User: Which surface of bacterial acyl carrier protein does this nanobody cover?

Target: METITRKKIEQSCLQTIAVEMGLKSNDLNTEMNLRDDLDIVSLDAMNIIMALEDEFKIEADIETVLEMQKVSDIIDHLEIRINS

Starting nanobody: EVQLVESGGGLVQPGGSLTLSCAASGSISDIQVMAWYRQAPGKKRELVAGITSSGYADYMDSVKGRFTISRDNAKNSVYLQMNSLRAEDTAVYYCTANVEDSADDEAYKYWGQGTLVTVSS

Here is the predicted structure of the unmutated complex.
Amino acid sequence: METITRKKIEQSCLQTIAVEMGLKSNDLNTEMNLRDDLDIVSLDAMNIIMALEDEFKIEADIETVLEMQKVSDIIDHLEIRINS
Amino acid sequence: EVQLVESGGGLVQPGGSLTLSCAASGSISDIQVMAWYRQAPGKKRELVAGITSSGYADYMDSVKGRFTISRDNAKNSVYLQMNSLRAEDTAVYYCTANVEDSADDEAYKYWGQGTLVTVSS
Repeated sequence: METITRKKIEQSCLQTIAVEMGLKSNDLNTEMNLRDDLDIVSLDAMNIIMALEDEFKIEADIETVLEMQKVSDIIDHLEIRINS
Repeated sequence: EVQLVESGGGLVQPGGSLTLSCAASGSISDIQVMAWYRQAPGKKRELVAGITSSGYADYMDSVKGRFTISRDNAKNSVYLQMNSLRAEDTAVYYCTANVEDSADDEAYKYWGQGTLVTVSS
């Protein structure tokens, strides 16, 4: 059974953040804090997650999105849900 | 190749508790997500809980607050503590591991054979 690697999920996540926030993906890394490092507020996070949900055909709940602090939290959540 | 062996299933009364265990063995190079799925008769197999190598855990809504997933990376093992069991938790529970192979840059999901949990008075 095939799954999507974490590396590919990371690449898509960083690209989606870059597009949604008008940033360059080369300036991003997975350890960045969404609010403190990237100025991503809750509405931005919802838009980013919705785009990733569409790409990977998954559902995320709103409460989980509101608890995310780092880019890696998004990637961790996706890794579990995409491979379900 | 990776082999997964579940244990800990059985018959338990409503409100009771069980701990499921699963150990991965074989050609283990890079285990990312470990997870538990379940399948009740006549129903689709569903994700119960998953945990990443960093310890990030996620649960289906119906088990939140009752089930706890944990892992021991040194033993390549995952556990599911199931509390406050209900009749609807009756199912075959499957352990999974997502394994990445750096040589071909691919990821694969391995499945155990399952362990039966029956919640009945």

Expert: Mainly the target's N-terminal stretch, around Thr3 to Arg6, and its C-terminal helix and tail, where Ile80 lies among Asp76, His77, Glu79 and Arg81. All structures and outcomes here are computed, with no experiment behind them. Numbering is sequential along each chain, not by an antibody scheme. Each round mutates the parent sequence, meaning the best nanobody so far.

User: In CDR2, Asp58 hydrogen-bonds to target His77, touches Ile80 and salt-bridges Arg81. In CDR3, Glu106 grazes target Thr5, while Lys109 contacts target Thr3 and Asn83. Is D58H/E106V/K109L expected to enhance or reduce affinity?

Expert: It is expected to reduce it, and no reliable pose emerges. Losing the polar bonds of Asp58 and Lys109 may contribute.

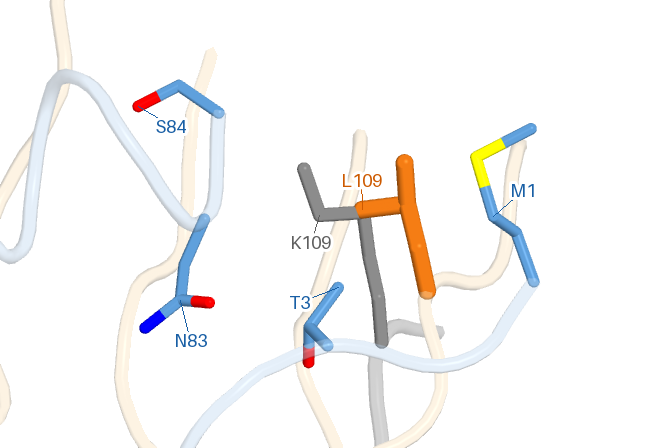
K109L near target Met1, Thr3, Asn83 and Ser84, with the old side chain gray, the new orange and target residues blue. Only one of the repeated predictions is pictured each time, with dashes for its possible hydrogen bonds; the text follows the consensus of the predictions, so the two can differ.

User: CDR2's Gly50 skims target Ile80, and Tyr59's backbone bonds to target Arg81. CDR3's Ala107 lies against target Thr3 and Thr5. Does the binder attach better after G50W/Y59E/A107R?

Expert: No, it is predicted to attach far less well. Its placement is uncertain, but two bulky replacements for tiny residues could crowd the interface.

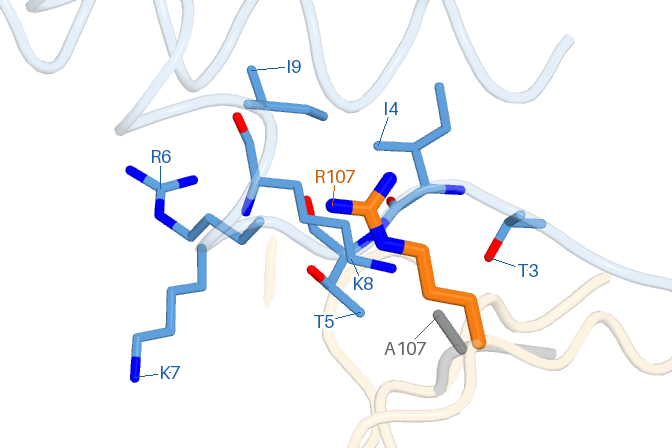
A107R overlaid on the parent pose, beside target Thr3 through Ile9.

User: CDR3's Asn98 only brushes target Thr3 and Asn83, both of which Lys109 contacts. Is N98K/K109L worth synthesizing for tighter binding?

Expert: No, predicted binding is much worse, with no dependable pose. Leucine cannot keep lysine's hydrogen bond to the target's Asn83 backbone, which may matter.

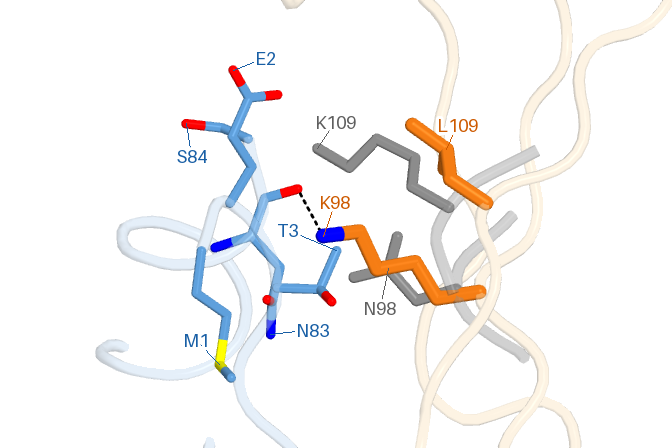
N98K/K109L with target Met1, Glu2, Thr3, Asn83 and Ser84.

User: CDR2's Thr52 rests on target Asp76 and Ile80, and Ala107 on target Thr3 and Thr5. Say whether T52N/A107D raises binding.

Expert: It doesn't; it lowers predicted binding. The new contacts are unresolved, though more polar side chains may suit these close-packed spots poorly.

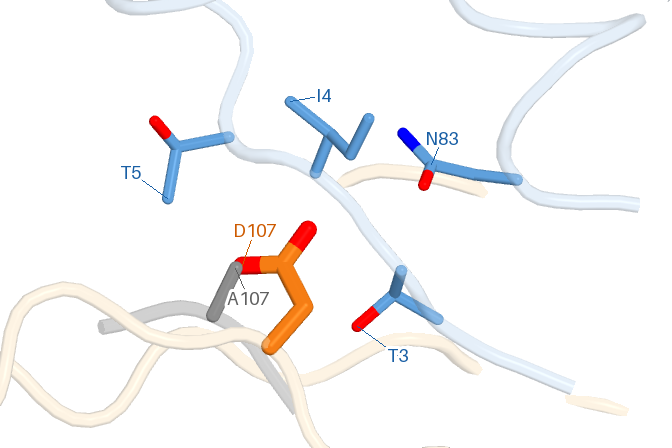
A107D beside target Thr3, Ile4, Thr5 and Asn83.

User: In CDR2, Ile51 grazes target Ile80, and Tyr56 covers target Asp76, His77 and Ile80. Lys109 meets target Thr3 and Asn83. Would I51F/Y56W/K109Y be a stronger or weaker candidate?

Expert: Much weaker, the prediction suggests. No clear pose results; three larger aromatic groups may simply not fit.

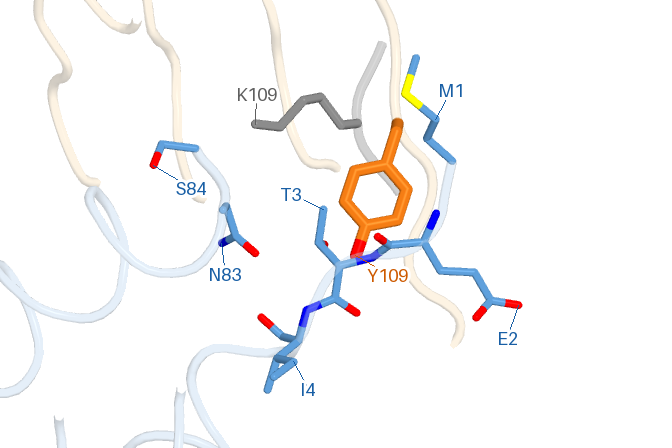
K109Y overlaid on the parent pose, near target Met1 through Ile4, Asn83 and Ser84.

User: Gly50 skims target Ile80, and CDR3's Asp105 just reaches target Thr5 and Lys8. How's binding affected by G50S/D105L?

Expert: Very negatively, as modelled. There is no trustworthy pose, and such faint original contacts don't explain the drop.

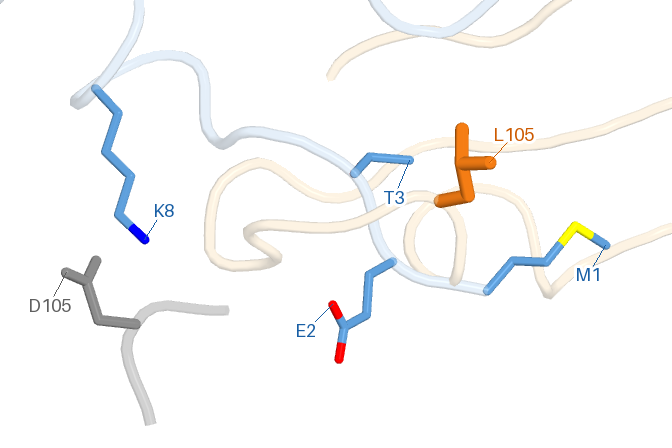
D105L overlaid on the parent pose, near target Met1, Glu2, Thr3 and Lys8.

User: Tyr56 lies on the target's helix, and Ala107 on its N-terminal threonines. Should Y56W/A107Y enhance or reduce affinity?

Expert: A large reduction is expected. The geometry is unsettled, but either site may lack room for a bigger side chain.

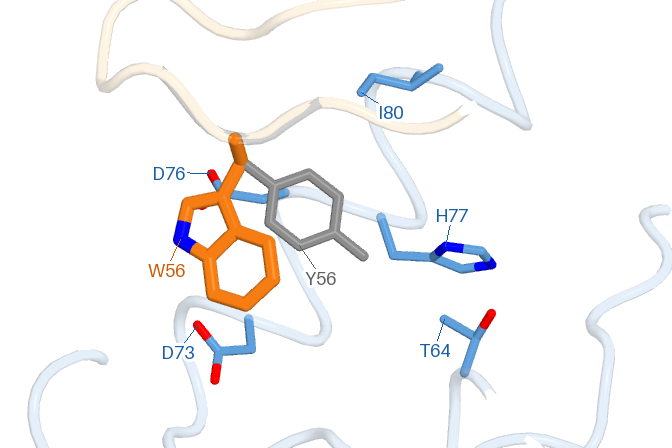
Y56W overlaid on the parent pose, with target Asp73, Asp76, His77 and Ile80.

User: Asp58 bonds to target His77 and Arg81, and Lys109 to target Asn83. Does D58Y/K109L attach better?

Expert: No, far less well in the prediction, without a convincing pose. Every K109L variant so far loses, which casts suspicion on it without isolating it.

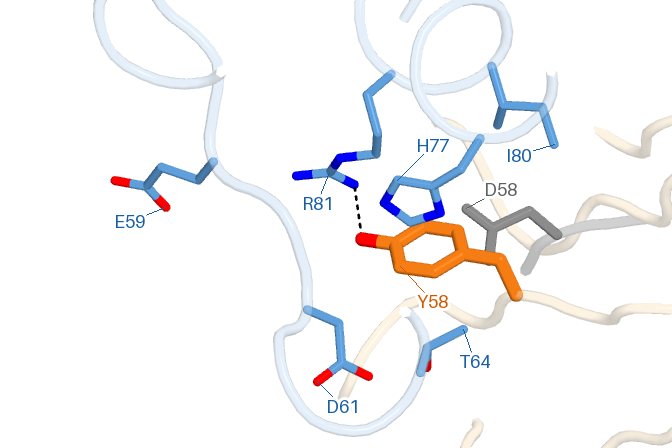
D58Y among target Asp61, Thr64, His77, Ile80 and Arg81.

User: Asp58 pairs with target Arg81, while Asn98 hardly reaches target Thr3 and Asn83. Is D58H/N98K worth making for tighter binding?

Expert: Yes, likely so: predicted binding is far better, and this becomes the parent sequence. Lys98 salt-bridges target Glu79, hydrogen-bonds to the Ile4 backbone and touches Thr3. His58 rests on target Ile80 and Arg81 without aspartate's polar bonds. Binder Tyr108 and Glu106 now lie by target Glu2, and Tyr59 loses its bond to target Arg81.

Lysine's new anchoring plausibly outweighs the losses, though neither mutation is isolated. Each also appears in a losing variant with K109L, further implicating that leucine.

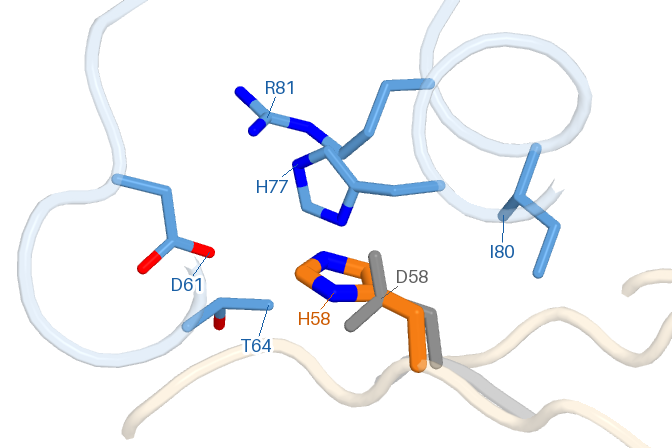
D58H among target Asp61, Thr64, His77, Ile80 and Arg81.

User: In CDR3, Asp105 now grazes target Thr5, Tyr108 rests on target Met1 and Glu2, and Lys109 pairs backbones with Met1. Say whether D105E/Y108E/K109D raises binding.

Expert: It doesn't; computed binding falls sharply, leaving no reliable pose. Added negative charge probably repels target Glu2, and the aromatic ring is gone too.

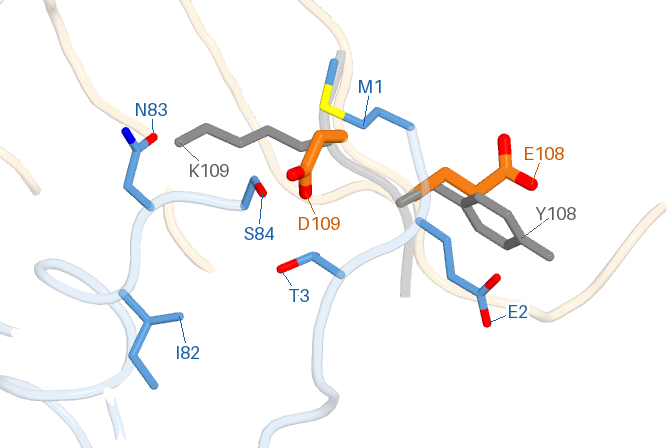
Y108E/K109D overlaid on the parent pose, near target Met1 through Thr3 and Ile82 through Ser84.

User: Gly50 skims target Ile80, and Tyr108 covers target Met1 and Glu2. Is G50A/Y108W a stronger or weaker candidate?

Expert: Far weaker, by prediction, with uncertain contacts. Tryptophan, serine and alanine at binder position 50 all occur in losing variants, so perhaps only glycine fits, although each has accompanying mutations.

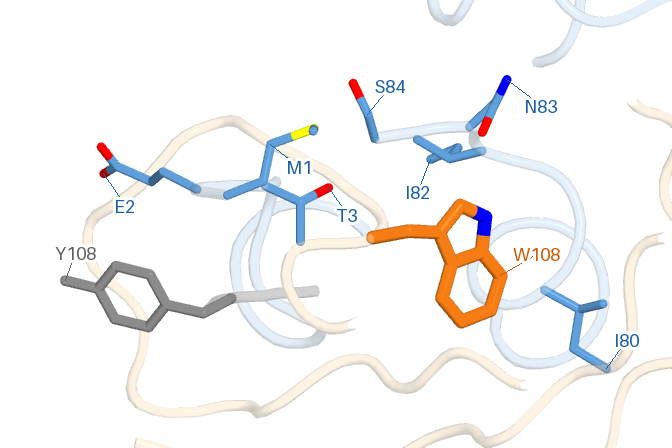
Y108W overlaid on the parent pose, near target Met1, Glu2, Thr3 and Asn83.

User: CDR1's Val33 sits against target Glu79 and Ile80, and Asp105 brushes target Thr5. How's binding affected by V33E/D105P?

Expert: Very negatively, according to the prediction. No pose is dependable, but glutamate could repel target Glu79, and proline could distort CDR3.

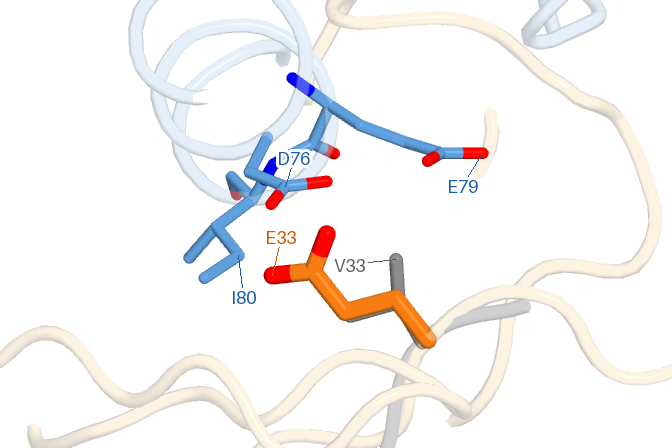
V33E overlaid on the parent pose, facing target Asp76, Glu79 and Ile80.

User: Ala107 pairs backbones with target Thr3 and touches Thr5, while Tyr108 meets target Met1 and Glu2. Is A107N/Y108M expected to enhance or reduce affinity?

Expert: It is expected to reduce it greatly. The arrangement is unclear; both changes might disturb CDR3's fit along the target's N-terminal strand.

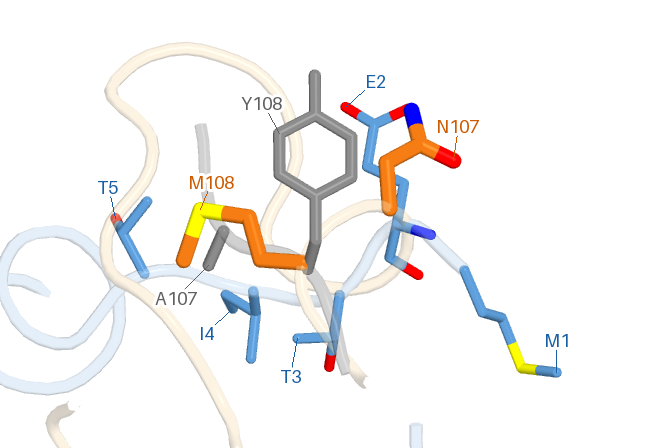
A107N/Y108M overlaid on the parent pose, along target Met1 through Thr5.

User: Tyr56 spans target Asp73, Asp76, His77 and Ile80, hydrogen-bonding to His77. Lys109's backbone holds target Met1. Does Y56R/K109A attach better?

Expert: No, modelled attachment is much poorer, with no settled pose. Despite the nearby aspartates, arginine may be a poor substitute for tyrosine's flat ring.

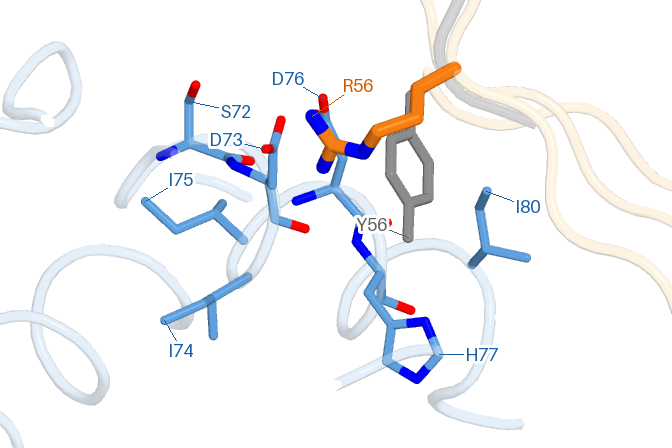
Y56R overlaid on the parent pose, beside target Ser72 through His77 and Ile80.

User: His58 rests on target Ile80 and Arg81, and Glu106 sits near the likewise negative target Glu2. Is H58W/E106K worth synthesizing for tighter binding?

Expert: Yes, likely worth it. Predicted binding improves, and both mutations join the parent sequence. Trp58 hydrogen-bonds to target Asp61 and spreads across Thr64, Ile80 and Arg81, while Lys106 salt-bridges target Glu2. In the framework, Tyr37 gains a hydrogen bond to target Asn83, and Leu47 meets target Ile80 and Arg81. Tyr56 loses its bond to target His77. Broader packing and relieved repulsion could both contribute.

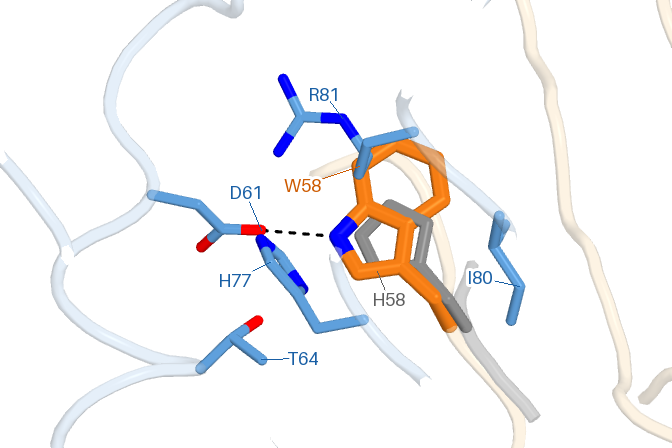
H58W among target Asp61, Thr64, His77, Ile80 and Arg81.

User: Lys98 engages target Thr3, Ile4 and Glu79, while Asp105 grazes target Thr5 and Lys7. Say whether K98T/D105A raises binding.

Expert: It doesn't; predicted binding drops steeply, and the pose is uncertain. Short, neutral threonine cannot keep the salt bridge to target Glu79, a likely cost.

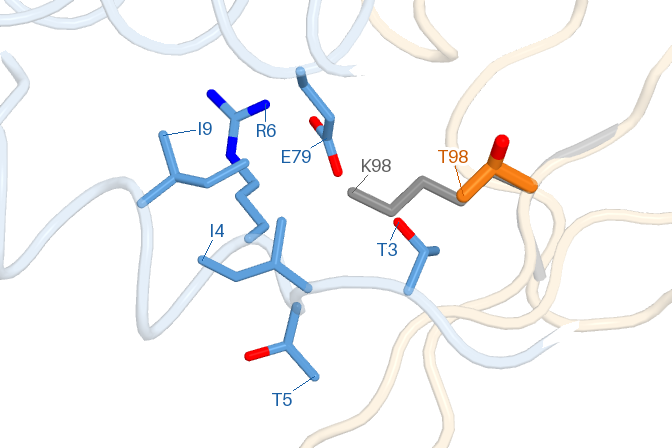
K98T overlaid on the parent pose, near target Thr3 through Arg6, Ile9 and Glu79.

User: Thr52 touches target Asp76 and Ile80. CDR3's Glu100 touches target Thr5 and bonds to the Arg6 backbone, near Glu79. Lys106 pairs with target Glu2. Would T52A/E100D/K106V be stronger or weaker?

Expert: Stronger, the prediction suggests, so all three carry forward. Ala52 keeps only target Asp76, Asp100 retains glutamate's contacts, and Val106 gives up the salt bridge, merely brushing target Glu2, Thr3 and Thr5. Elsewhere, binder Gln32 meets target Glu79, Tyr56 regains its bond to target His77, and Asp105 salt-bridges target Lys8, while Tyr37 loses its bond to target Asn83.

The mutated residues' own contacts don't explain the gain; smaller side chains may let their neighbors settle better.

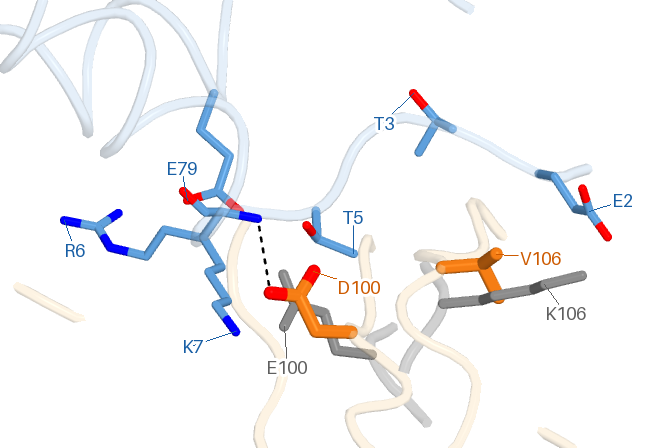
E100D/K106V with target Glu2, Thr3, Thr5, Arg6, Lys7 and Glu79.

User: Which design is best overall?

Expert: The one carrying T52A/D58W/N98K/E100D/E106V relative to the start. It is predicted to bind far better, with a confidently modelled interface.

Final nanobody: EVQLVESGGGLVQPGGSLTLSCAASGSISDIQVMAWYRQAPGKKRELVAGIASSGYAWYMDSVKGRFTISRDNAKNSVYLQMNSLRAEDTAVYYCTAKVDDSADDVAYKYWGQGTLVTVSS

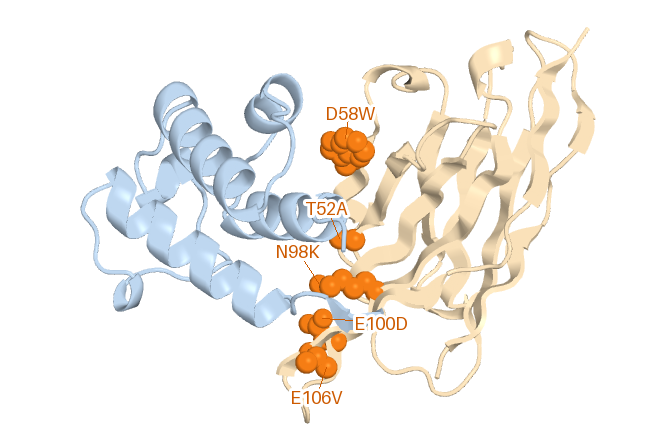
The final complex, with the target pale blue, the binder pale orange and side chains that differ from the start as orange spheres.

User: What does this target want from a binder?

Expert: The predictions favor covering target Ile80 with hydrophobic and aromatic side chains, here binder Val33, Leu47, Tyr56 and Trp58. Polar bonds surround that patch: Ser54 to target Asp76, Tyr56 to target His77, and Trp58 to target Asp61. A long, positive Lys98 links target Glu79 with the N-terminal stretch.

Along that stretch, they favor backbone pairing through a small Ala107 and through Lys109, with tyrosine between them, plus aspartates at binder positions 100 and 105 reaching the target's Arg6 backbone and Lys8. A salt bridge from binder position 106 appears dispensable.

They disfavor replacing binder Gly50, Tyr56, Lys98, Tyr108 or Lys109, enlarging Ala107, and adding negative charge near target Glu2 or Glu79. Since every round combines mutations, each preference for a single position remains an inference.